# Designing a minibinder against a lettuce cupin domain

The target is an (S)-ureidoglycine aminohydrolase cupin domain-containing protein from Lactuca, and the sequence used here may be one domain of it. The site is built mostly from strands and adjoining loops, where aromatic side chains mix with polar ones.

Target sequence: MASLIISPPLISSSKRTKPEFKTSHSSTHGGGMIISMQRPLEEIYSIRVEKNVSKERLSELGVSKWSTWKTGKCNVPWDWHVDQLVYIEEGEVRVVPEGSERHMSFVAGDLVRYPKWFEADLWFNGYYQERYSFRAYGDD

Starting binder, 64 residues: NKKAILKELLAKLPEEDREIVISALEEVGSEEIYDEAERVYNRYGSINPAFAAKELLQRVLALQ

The two are predicted to dock like this:
Amino acid sequence: MASLIISPPLISSSKRTKPEFKTSHSSTHGGGMIISMQRPLEEIYSIRVEKNVSKERLSELGVSKWSTWKTGKCNVPWDWHVDQLVYIEEGEVRVVPEGSERHMSFVAGDLVRYPKWFEADLWFNGYYQERYSFRAYGDD
Amino acid sequence: NKKAILKELLAKLPEEDREIVISALEEVGSEEIYDEAERVYNRYGSINPAFAAKELLQRVLALQ
């Protein structure tokens, strides 16, 4: 189902290595119940995400000239000293903001902008490959 | 050897990003940039040098 990106309303404490998206409170229609919704972490931490980015968008950004980076399964703490754009080519990164019990998940086809001063633990559950470019604050 | 480390990390960066780091040798000071290169290499280089190069670039940008 193409709408799956909105639906995993799970409790974050059920898996230590895979924090879950929490659903904030809302009214129910029919048999479905949506229990309270928290603000998306992307909104709280000013993470900008474009899903399934087009070739035209990638060309406009010059992604083919960006540095590549790759890793296998690992976990690394990271803090941003400048804004960074990342285009994910393969795999998944799970991003746990400092002080949070929840995570964001970004996968192949996503273009992500991490703001200066953001701090997080990065979790890679397997092979991961990205292209990245550091940007002046506010520069897209 | 700090110079060799820096050369390896620069090789992992696109031309434009290499020029940023090279310019910092003059603006910030070569010893400081060599020291940063060694620090990021020691911290991240075992993961891979491209990751350390990414970190060096952002530390250099933050110093300017």
């Amino acid at each position: 189902m193409a709408s799956l990106i909105i639906s995993p309303p799970l409790i974050s404490s059920s898996k230590r290595t895979k924090p879950e998206f929490k659903t904030s409170h809302s009214s129910t229609h029919g048999g479905g119940m949506i229990i309270s919704m928290q603000r998306p972490l992307e909104e709280i931490y000013s993470i900008r995400v474009e899903k399934n980015v087009s070739k035209e968008r990638l060309s406009e950004l010059g992604v083919s000239k960006w540095s590549t980076w790759k890793t296998g399964k690992c976990n690394v703490p990271w803090d941003w000293h400048v804004d960074q754009l990342v285009y994910i080519e393969e795999g998944e990164v799970r991003v746990v903001p400092e002080g949070s019990e929840r995570h964001m998940s970004f996968v192949a086809g996503d273009l992500v902008r991490y703001p200066k001063w953001f701090e997080a633990d990065l979790w890679f559950n397997g092979y991961y490959q990205e292209r990245y470019s550091f940007r002046a604050y506010g520069d897209d | 050897n700090k110079k060799a480390i820096l050369k390896e990390l620069l090789a992992k960066l696109p031309e434009e990003d290499r020029e940023i780091v090279i310019s910092a040798l003059e603006e910030v000071g070569s010893e400081e940039i060599y020291d940063e290169a060694e620090r990021v290499y020691n911290r991240y280089g075992s993961i891979n040098p491209a990751f350390a190069a990414k970190e060096l670039l952002q530390r250099v940008l933050a110093l300017q």

The binder begins with its helix 4 against the site, which includes the target's W69, V76, W78, H81, Y132 and F134. All structures and changes in binding described here come from computation, with nothing measured. Each candidate carries one mutation in the binder and is compared with the incumbent, the best design so far.

## Around the edges of the interface

Could L61→P cost the binder some of its grip on the target? Yes, the predicted grip loosens. L61, in helix 4, rests against the target's F134, and with proline there the complex cannot be modelled reliably. Proline lacks both leucine's reach and the backbone NH that a helix needs, so it may disturb the contact and the helix together. The starting design remains the incumbent.

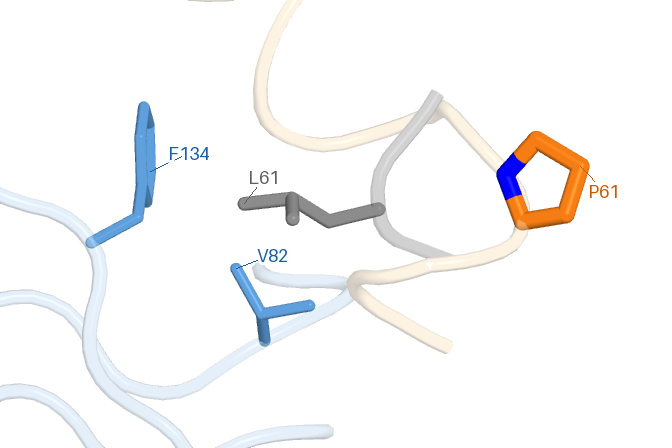
L61→P near the target's V82 and F134, with the variant laid onto the earlier pose, the old side chain gray, the new one orange and target residues blue. Only one of the repeated predictions is pictured each time, with dashes for its possible hydrogen bonds; only those that persist from model to model count as bonds in the text.

Is predicted binding lower or higher after N48→G? Higher. N48, in the loop before helix 4, only grazes the target's T71, and glycine makes no lasting contact. Elsewhere, the binder's E55 gains a hydrogen bond to the target's W78. Glycine allows backbone angles that other residues resist, which may let helix 4 settle more comfortably. This candidate becomes the incumbent, and G48 carries forward.

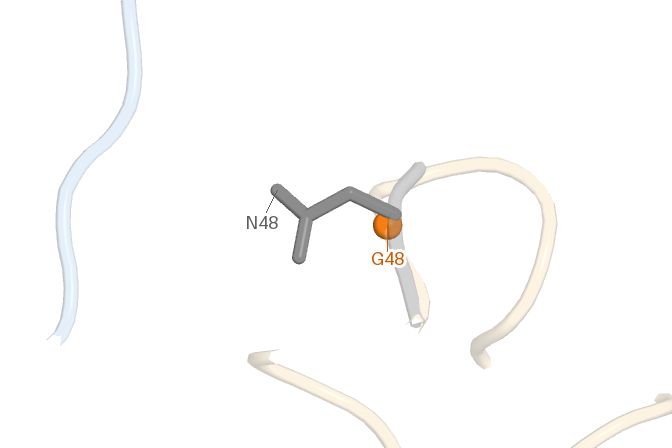
N48→G, with the old binder laid onto the new pose and no target residue near enough to draw.

Does D17→I make the association between binder and target less stable? Yes, it is predicted to become much less stable. D17, in helix 2, hydrogen-bonds to the target's S67, while the isoleucine variant finds no dependable placement. A hydrocarbon side chain cannot accept that bond, which probably explains the loss. D17 stays.

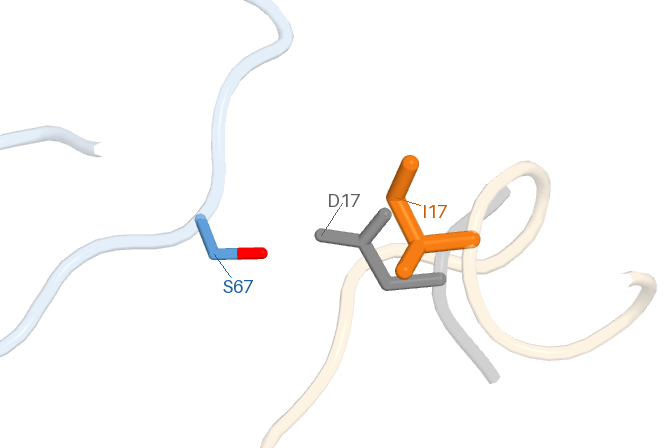
D17→I beside the target's S67.

Is A62→I a gain, a loss or a wash? A large predicted loss. A62, near the end of helix 4, just brushes the target's H81 and V82. So light a contact might suggest room to fill, yet with isoleucine the binder's position becomes uncertain. A larger side chain, especially one branched close to the backbone, may crowd this target loop. Alanine is kept.

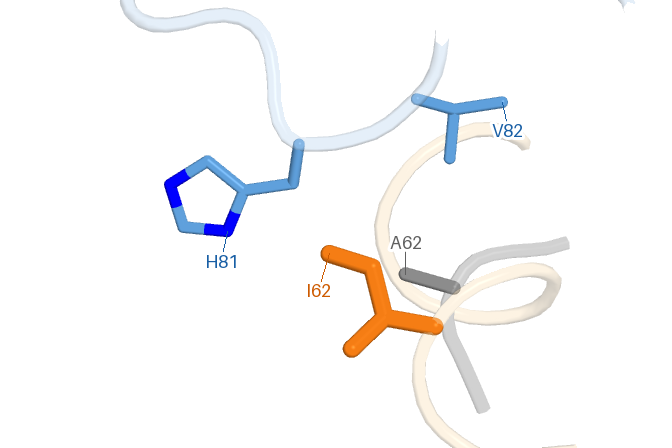
A62→I beside the target's H81 and V82.

## Helices 3 and 4 against the strands

Does F51→W tend to improve or spoil binding? In the prediction, it tends to spoil it. F51, in helix 4, nestles against the target's W69, V76 and W78, a nonpolar patch well suited to a phenyl ring. Tryptophan is also aromatic, but it yields no trustworthy model of the complex. Its larger double ring may fit the patch poorly, and the mutation is dropped.

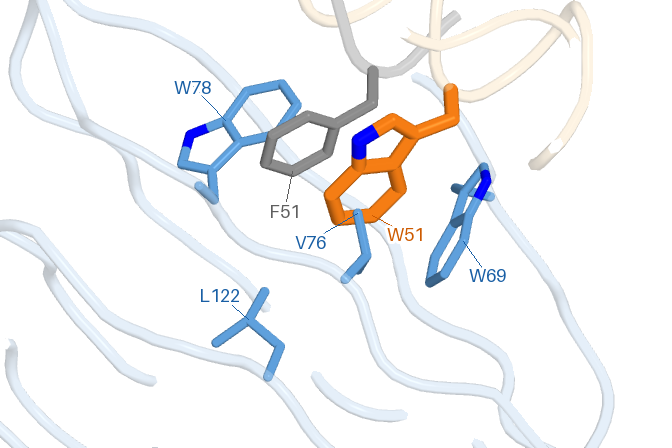
F51→W among the target's W69, V76, W78 and L122.

Could I47→L weaken the binder's hold? Yes, the modelled hold weakens. I47, in helix 3, lies against the target's V76, and the leucine variant has no well-defined pose. The two side chains are alike in size and greasiness but branch at different atoms, so shape appears to matter here. The incumbent keeps isoleucine.

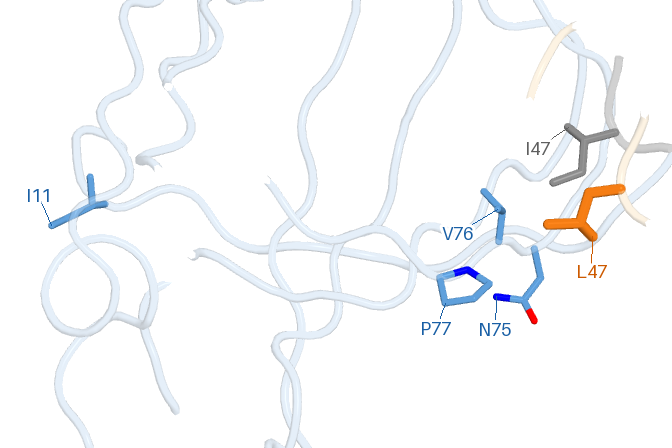
I47→L near the target's I11, N75, V76 and P77.

Does Q58→N leave computed binding lower or higher? Lower. From helix 4, Q58 hydrogen-bonds to the backbone of the target's D79 and H81 while lying against its W78, W80, H81 and F134. With asparagine, the binder cannot be placed with assurance. The amide survives but sits one carbon closer to the helix, perhaps too far back to reach the same partners. Q58 is retained.

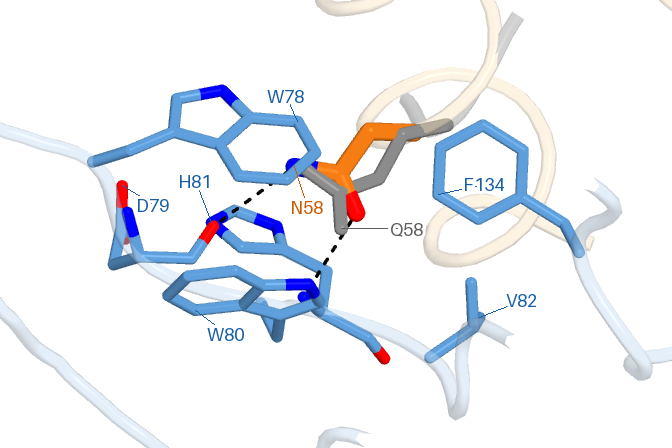
Q58→N with the target's W78, D79, W80, H81, V82 and F134.

Does K54→E destabilize the complex? Yes, the predicted stability falls sharply. K54, in helix 4, runs alongside the target's W69, W78, Y132 and F134 and forms a salt bridge with its E130. Lysine suits this setting because it offers a long hydrocarbon stem for the rings and a positive tip for the acid. Glutamate, which gives no reliable pose, shortens the stem and would probably repel E130. The lysine stays.

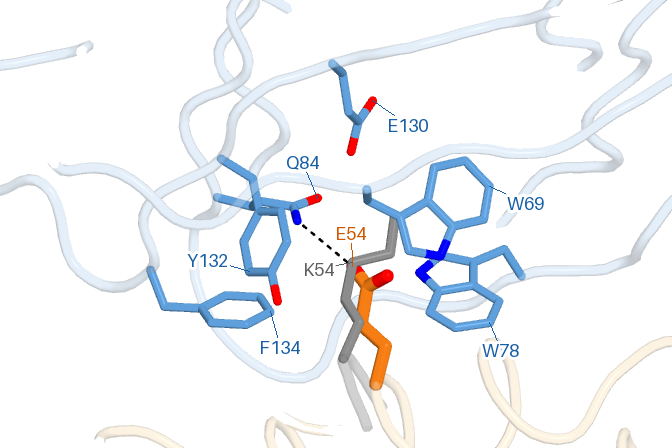
K54→E among the target's W69, W78, Q84, E130, Y132 and F134.

Gain, loss or wash for E55→I? A heavy loss, by the prediction. E55, in helix 4, makes a hydrogen bond with the target's W78, whose ring NH is a natural donor to a carboxylate. Isoleucine has no acceptor to offer, and the modelled arrangement becomes doubtful. Losing that bond is a likely cause, and the incumbent stands.

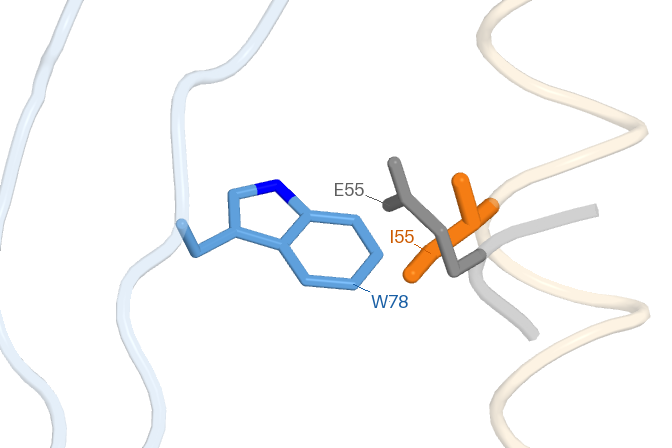
E55→I beside the target's W78.

Is E55→M expected to help or harm binding? It is expected to harm it. Methionine is long and flexible like glutamate, but its sulfur is a poor substitute for the oxygen that bonds to the target's W78. Again no convincing complex emerges. Its unbranched shape may explain why the setback is milder than with isoleucine, while both results suggest a need for a good acceptor. E55 remains.

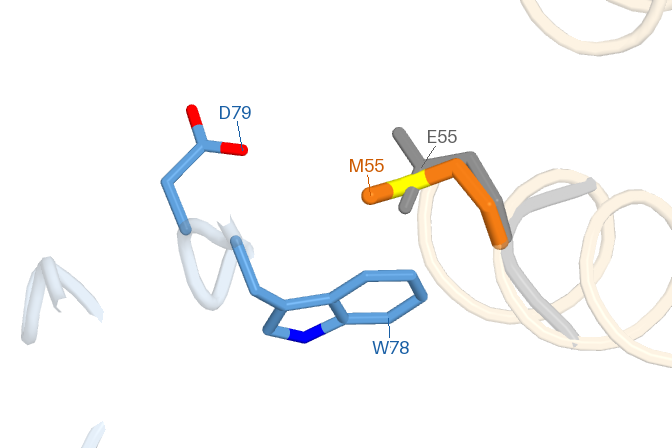
E55→M near the target's W78 and D79.

Could Q58→S cost the binder some grip? Yes, the computed grip slackens. Serine keeps a hydrogen bond to the backbone of the target's H81 and a contact with its F134, but gives up the bond to D79 and the close fit against W78, W80 and H81. The pose shifts, so that the binder's E55 hydrogen-bonds to the target's H81 and the binder's R59 and A62 lean on that same histidine. These additions apparently do not repay the loss of glutamine's reach, so the incumbent is unchanged.

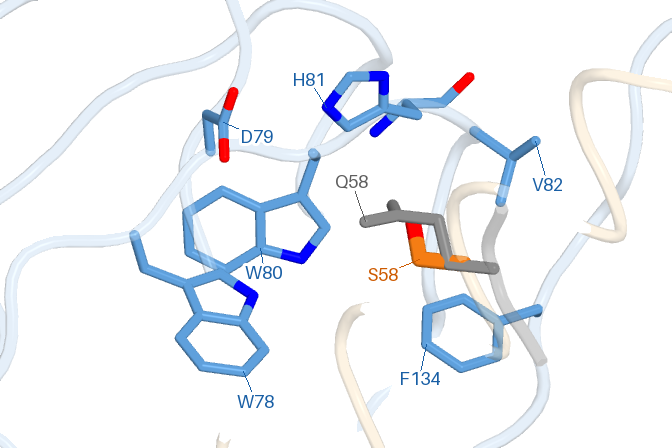
Q58→S with the target's W78, D79, W80, H81, V82 and F134.

## Helix 2 and the far end of helix 4

Is the predicted binding lower or higher with V21→I? Higher. Neither valine nor isoleucine at this helix 2 position keeps up any contact with the target, so the contacts do not explain the result. The extra carbon might improve the fit within the binder itself, though that is conjecture. This candidate is the new incumbent, carrying I21 along with G48.

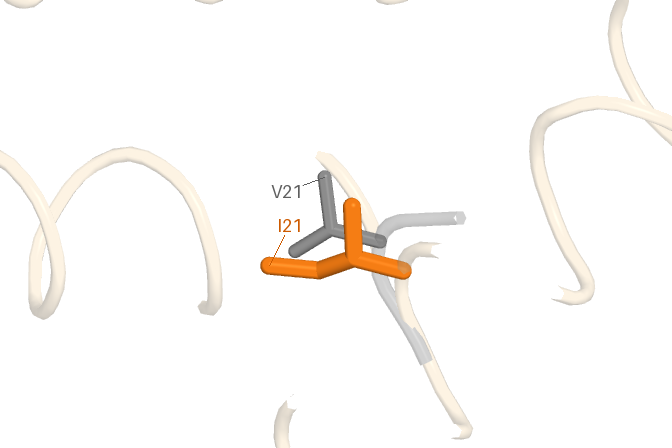
V21→I, with no target residue close enough to be shown.

Does R59→W make the association less stable? Yes, much less stable in the prediction. R59, in helix 4, has no persistent partner on the target, yet the tryptophan variant lacks a credible pose. No lost contact accounts for this. Exchanging a flexible, charged side chain for a bulky ring may disturb the binder's own surface or its approach to the target. R59 is kept.

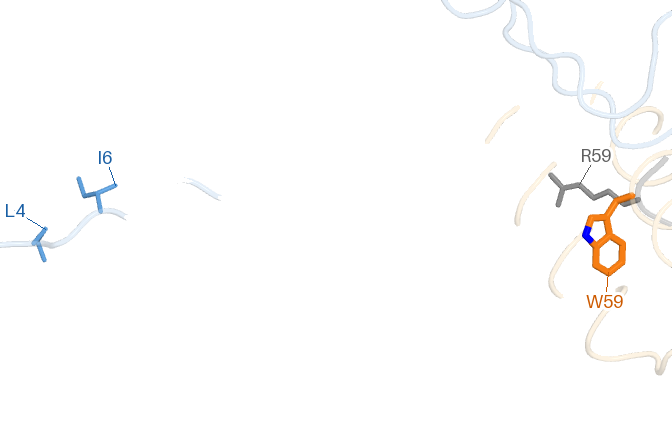
R59→W near the target's L4 and I6.

Does Q58→R come out as a gain, a loss or a wash? A large computed loss. In the present incumbent, Q58 still bonds to the backbone of the target's D79 and H81, and it touches the target's W80, H81, V82 and F134. Arginine can donate hydrogen bonds, but it is longer, charged and unable to accept them as an amide does. It probably cannot match this close fit, and its placement is left unresolved. Glutamine stays.

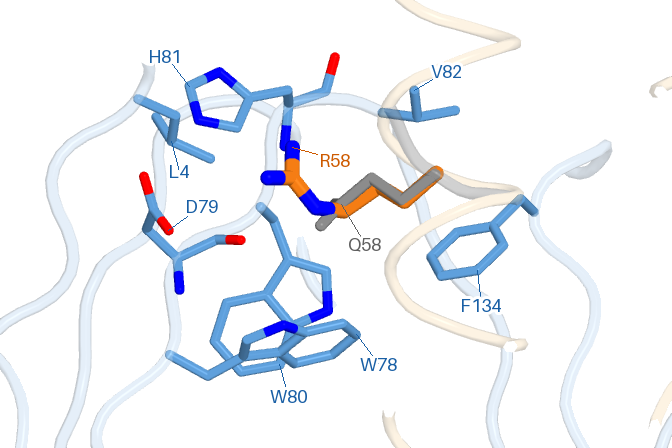
Q58→R, laid onto the earlier design's pose, with the target's L4, W78, D79, W80, H81, V82 and F134.

Does A62→Q tend to improve binding or spoil it? It is predicted to spoil it. Where alanine skims the target's H81 and V82, glutamine presses against H81 and hydrogen-bonds to it. The added contacts do not explain the decline, and they show that a new bond need not make a better design. Together with the isoleucine result, this suggests that position 62 prefers a small side chain. A62 remains.

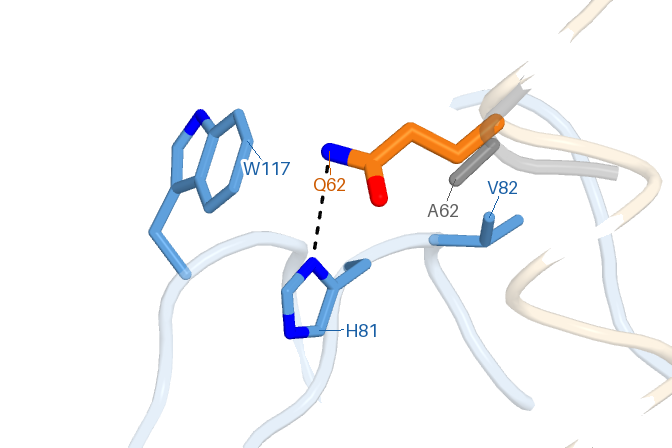
A62→Q near the target's H81, V82 and W117.

Might Q58→I loosen the binder's grip? Yes, the predicted grip loosens greatly. Isoleucine could in principle suit the target's nearby W80 and F134, but it cannot replace glutamine's hydrogen bonds to the backbone of D79 and H81. No secure pose results, plausibly because those backbone groups would be covered without a partner. The mutation is discarded.

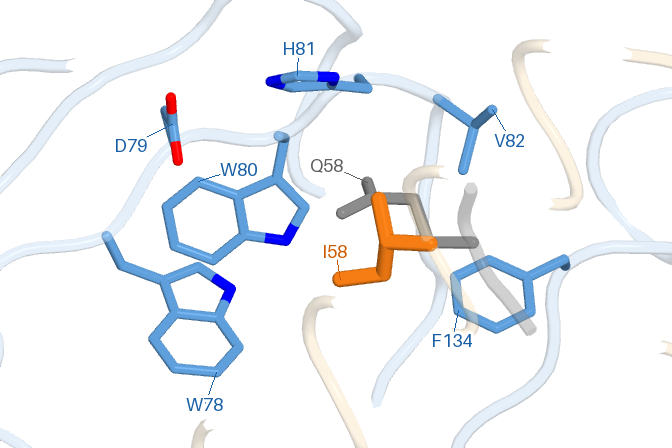
Q58→I with the target's W78, D79, W80, H81, V82 and F134.

After Q58→L, is modelled binding lower or higher? Much lower. Leucine is close to glutamine in size and sits well in helices, but it too lacks a polar tip for the target's D79 and H81 backbone, and the complex is again poorly defined. All the replacements tried here suggest that the position needs glutamine's length and amide together. The incumbent keeps Q58.

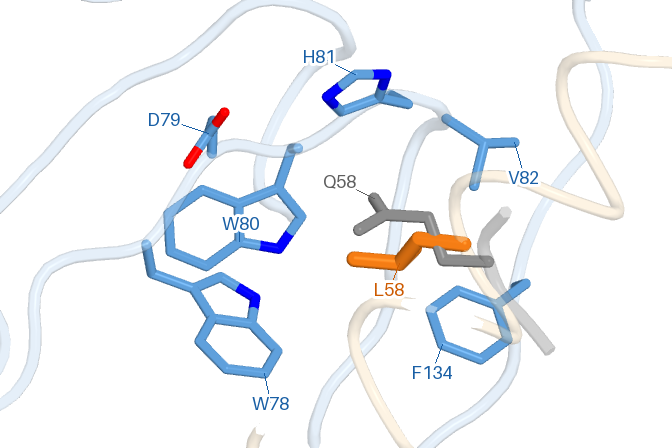
Q58→L with the target's W78, D79, W80, H81, V82 and F134.

## The loop before helix 2

Does P14→S make the complex less stable? No, it is predicted to become far more stable. P14 simply rests against the target's S67. Serine keeps that contact and adds hydrogen bonds to S67 through both its backbone and its side chain. Proline has neither a backbone NH nor a hydroxyl, so these bonds probably account for the gain, which comes even though the binder's Y44 loses contact with the target's V76. This candidate becomes the incumbent, with S14 joining I21 and G48.

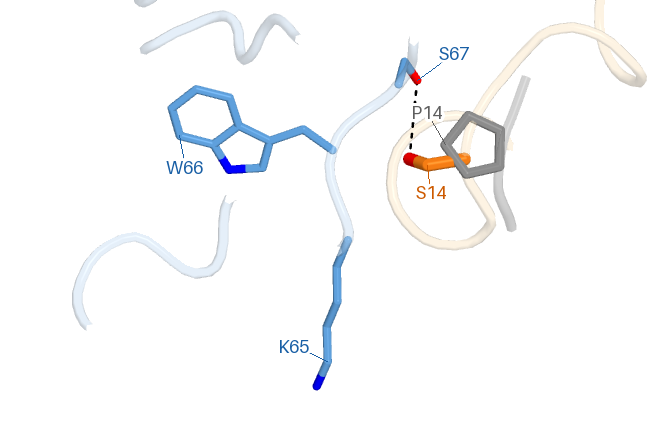
P14→S beside the target's K65, W66 and S67.

And L13→E: gain, loss or wash? A steep predicted loss. L13, in the same loop, has only glancing contact with the target's S67 and Y132, and the glutamate variant cannot be positioned reliably. Such slight contacts hardly explain so large an effect. Leucine may help hold the loop against the binder's core, a role that a charged side chain would fill badly. L13 stays.

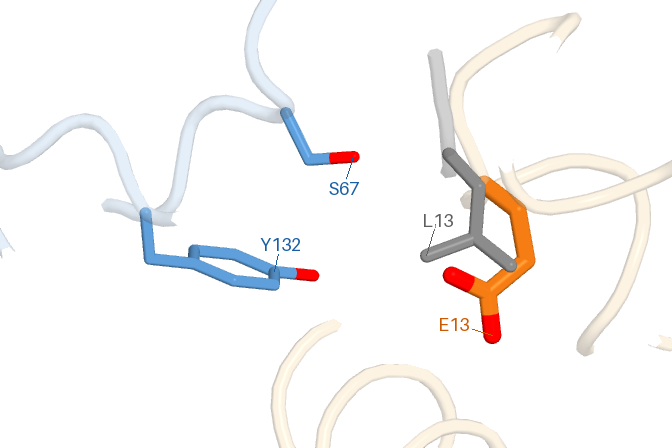
L13→E near the target's S67 and Y132.

## What the target wants from a binder

The best design overall is the starting binder with P14→S + V21→I + N48→G. Its predicted binding is far better than that of the start, and its interface is modelled with confidence.

Final binder: NKKAILKELLAKLSEEDREIIISALEEVGSEEIYDEAERVYNRYGSIGPAFAAKELLQRVLALQ

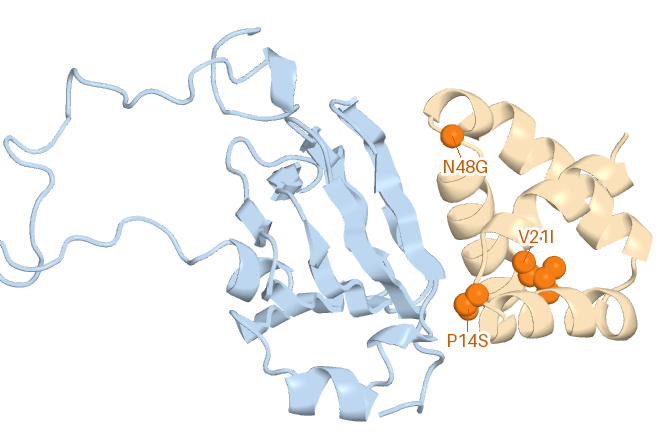
The whole final complex, with the target pale blue, the binder pale orange and the side chains that differ from the start as orange spheres.

The predictions favor a helix 4 that combines nonpolar fit with precisely placed polar groups. The binder's F51 supplies a phenyl ring for the target's W69, V76 and W78, with I47 from helix 3 also covering V76. The binder's L57 and L61 meet the target's F134, although L57 was never varied. Position 54 favors a long, positive side chain that can pass the target's aromatic rings and reach its E130. Position 55 favors an acceptor for the target's W78, and position 58 favors glutamine for the backbone of the target's D79 and H81.

At the target's S67, the predictions favor hydrogen-bonding partners, namely the binder's S14 and D17. Away from direct contact, they prefer glycine at 48 and isoleucine at 21, possibly for the sake of the binder's own shape.

They argue against nonpolar replacements at binder positions 17, 55 and 58, negative charge at 13 or 54, proline at 61, and extra bulk at 51, 59 or 62. Even close relatives, such as leucine at 47 or asparagine at 58, are predicted to weaken binding.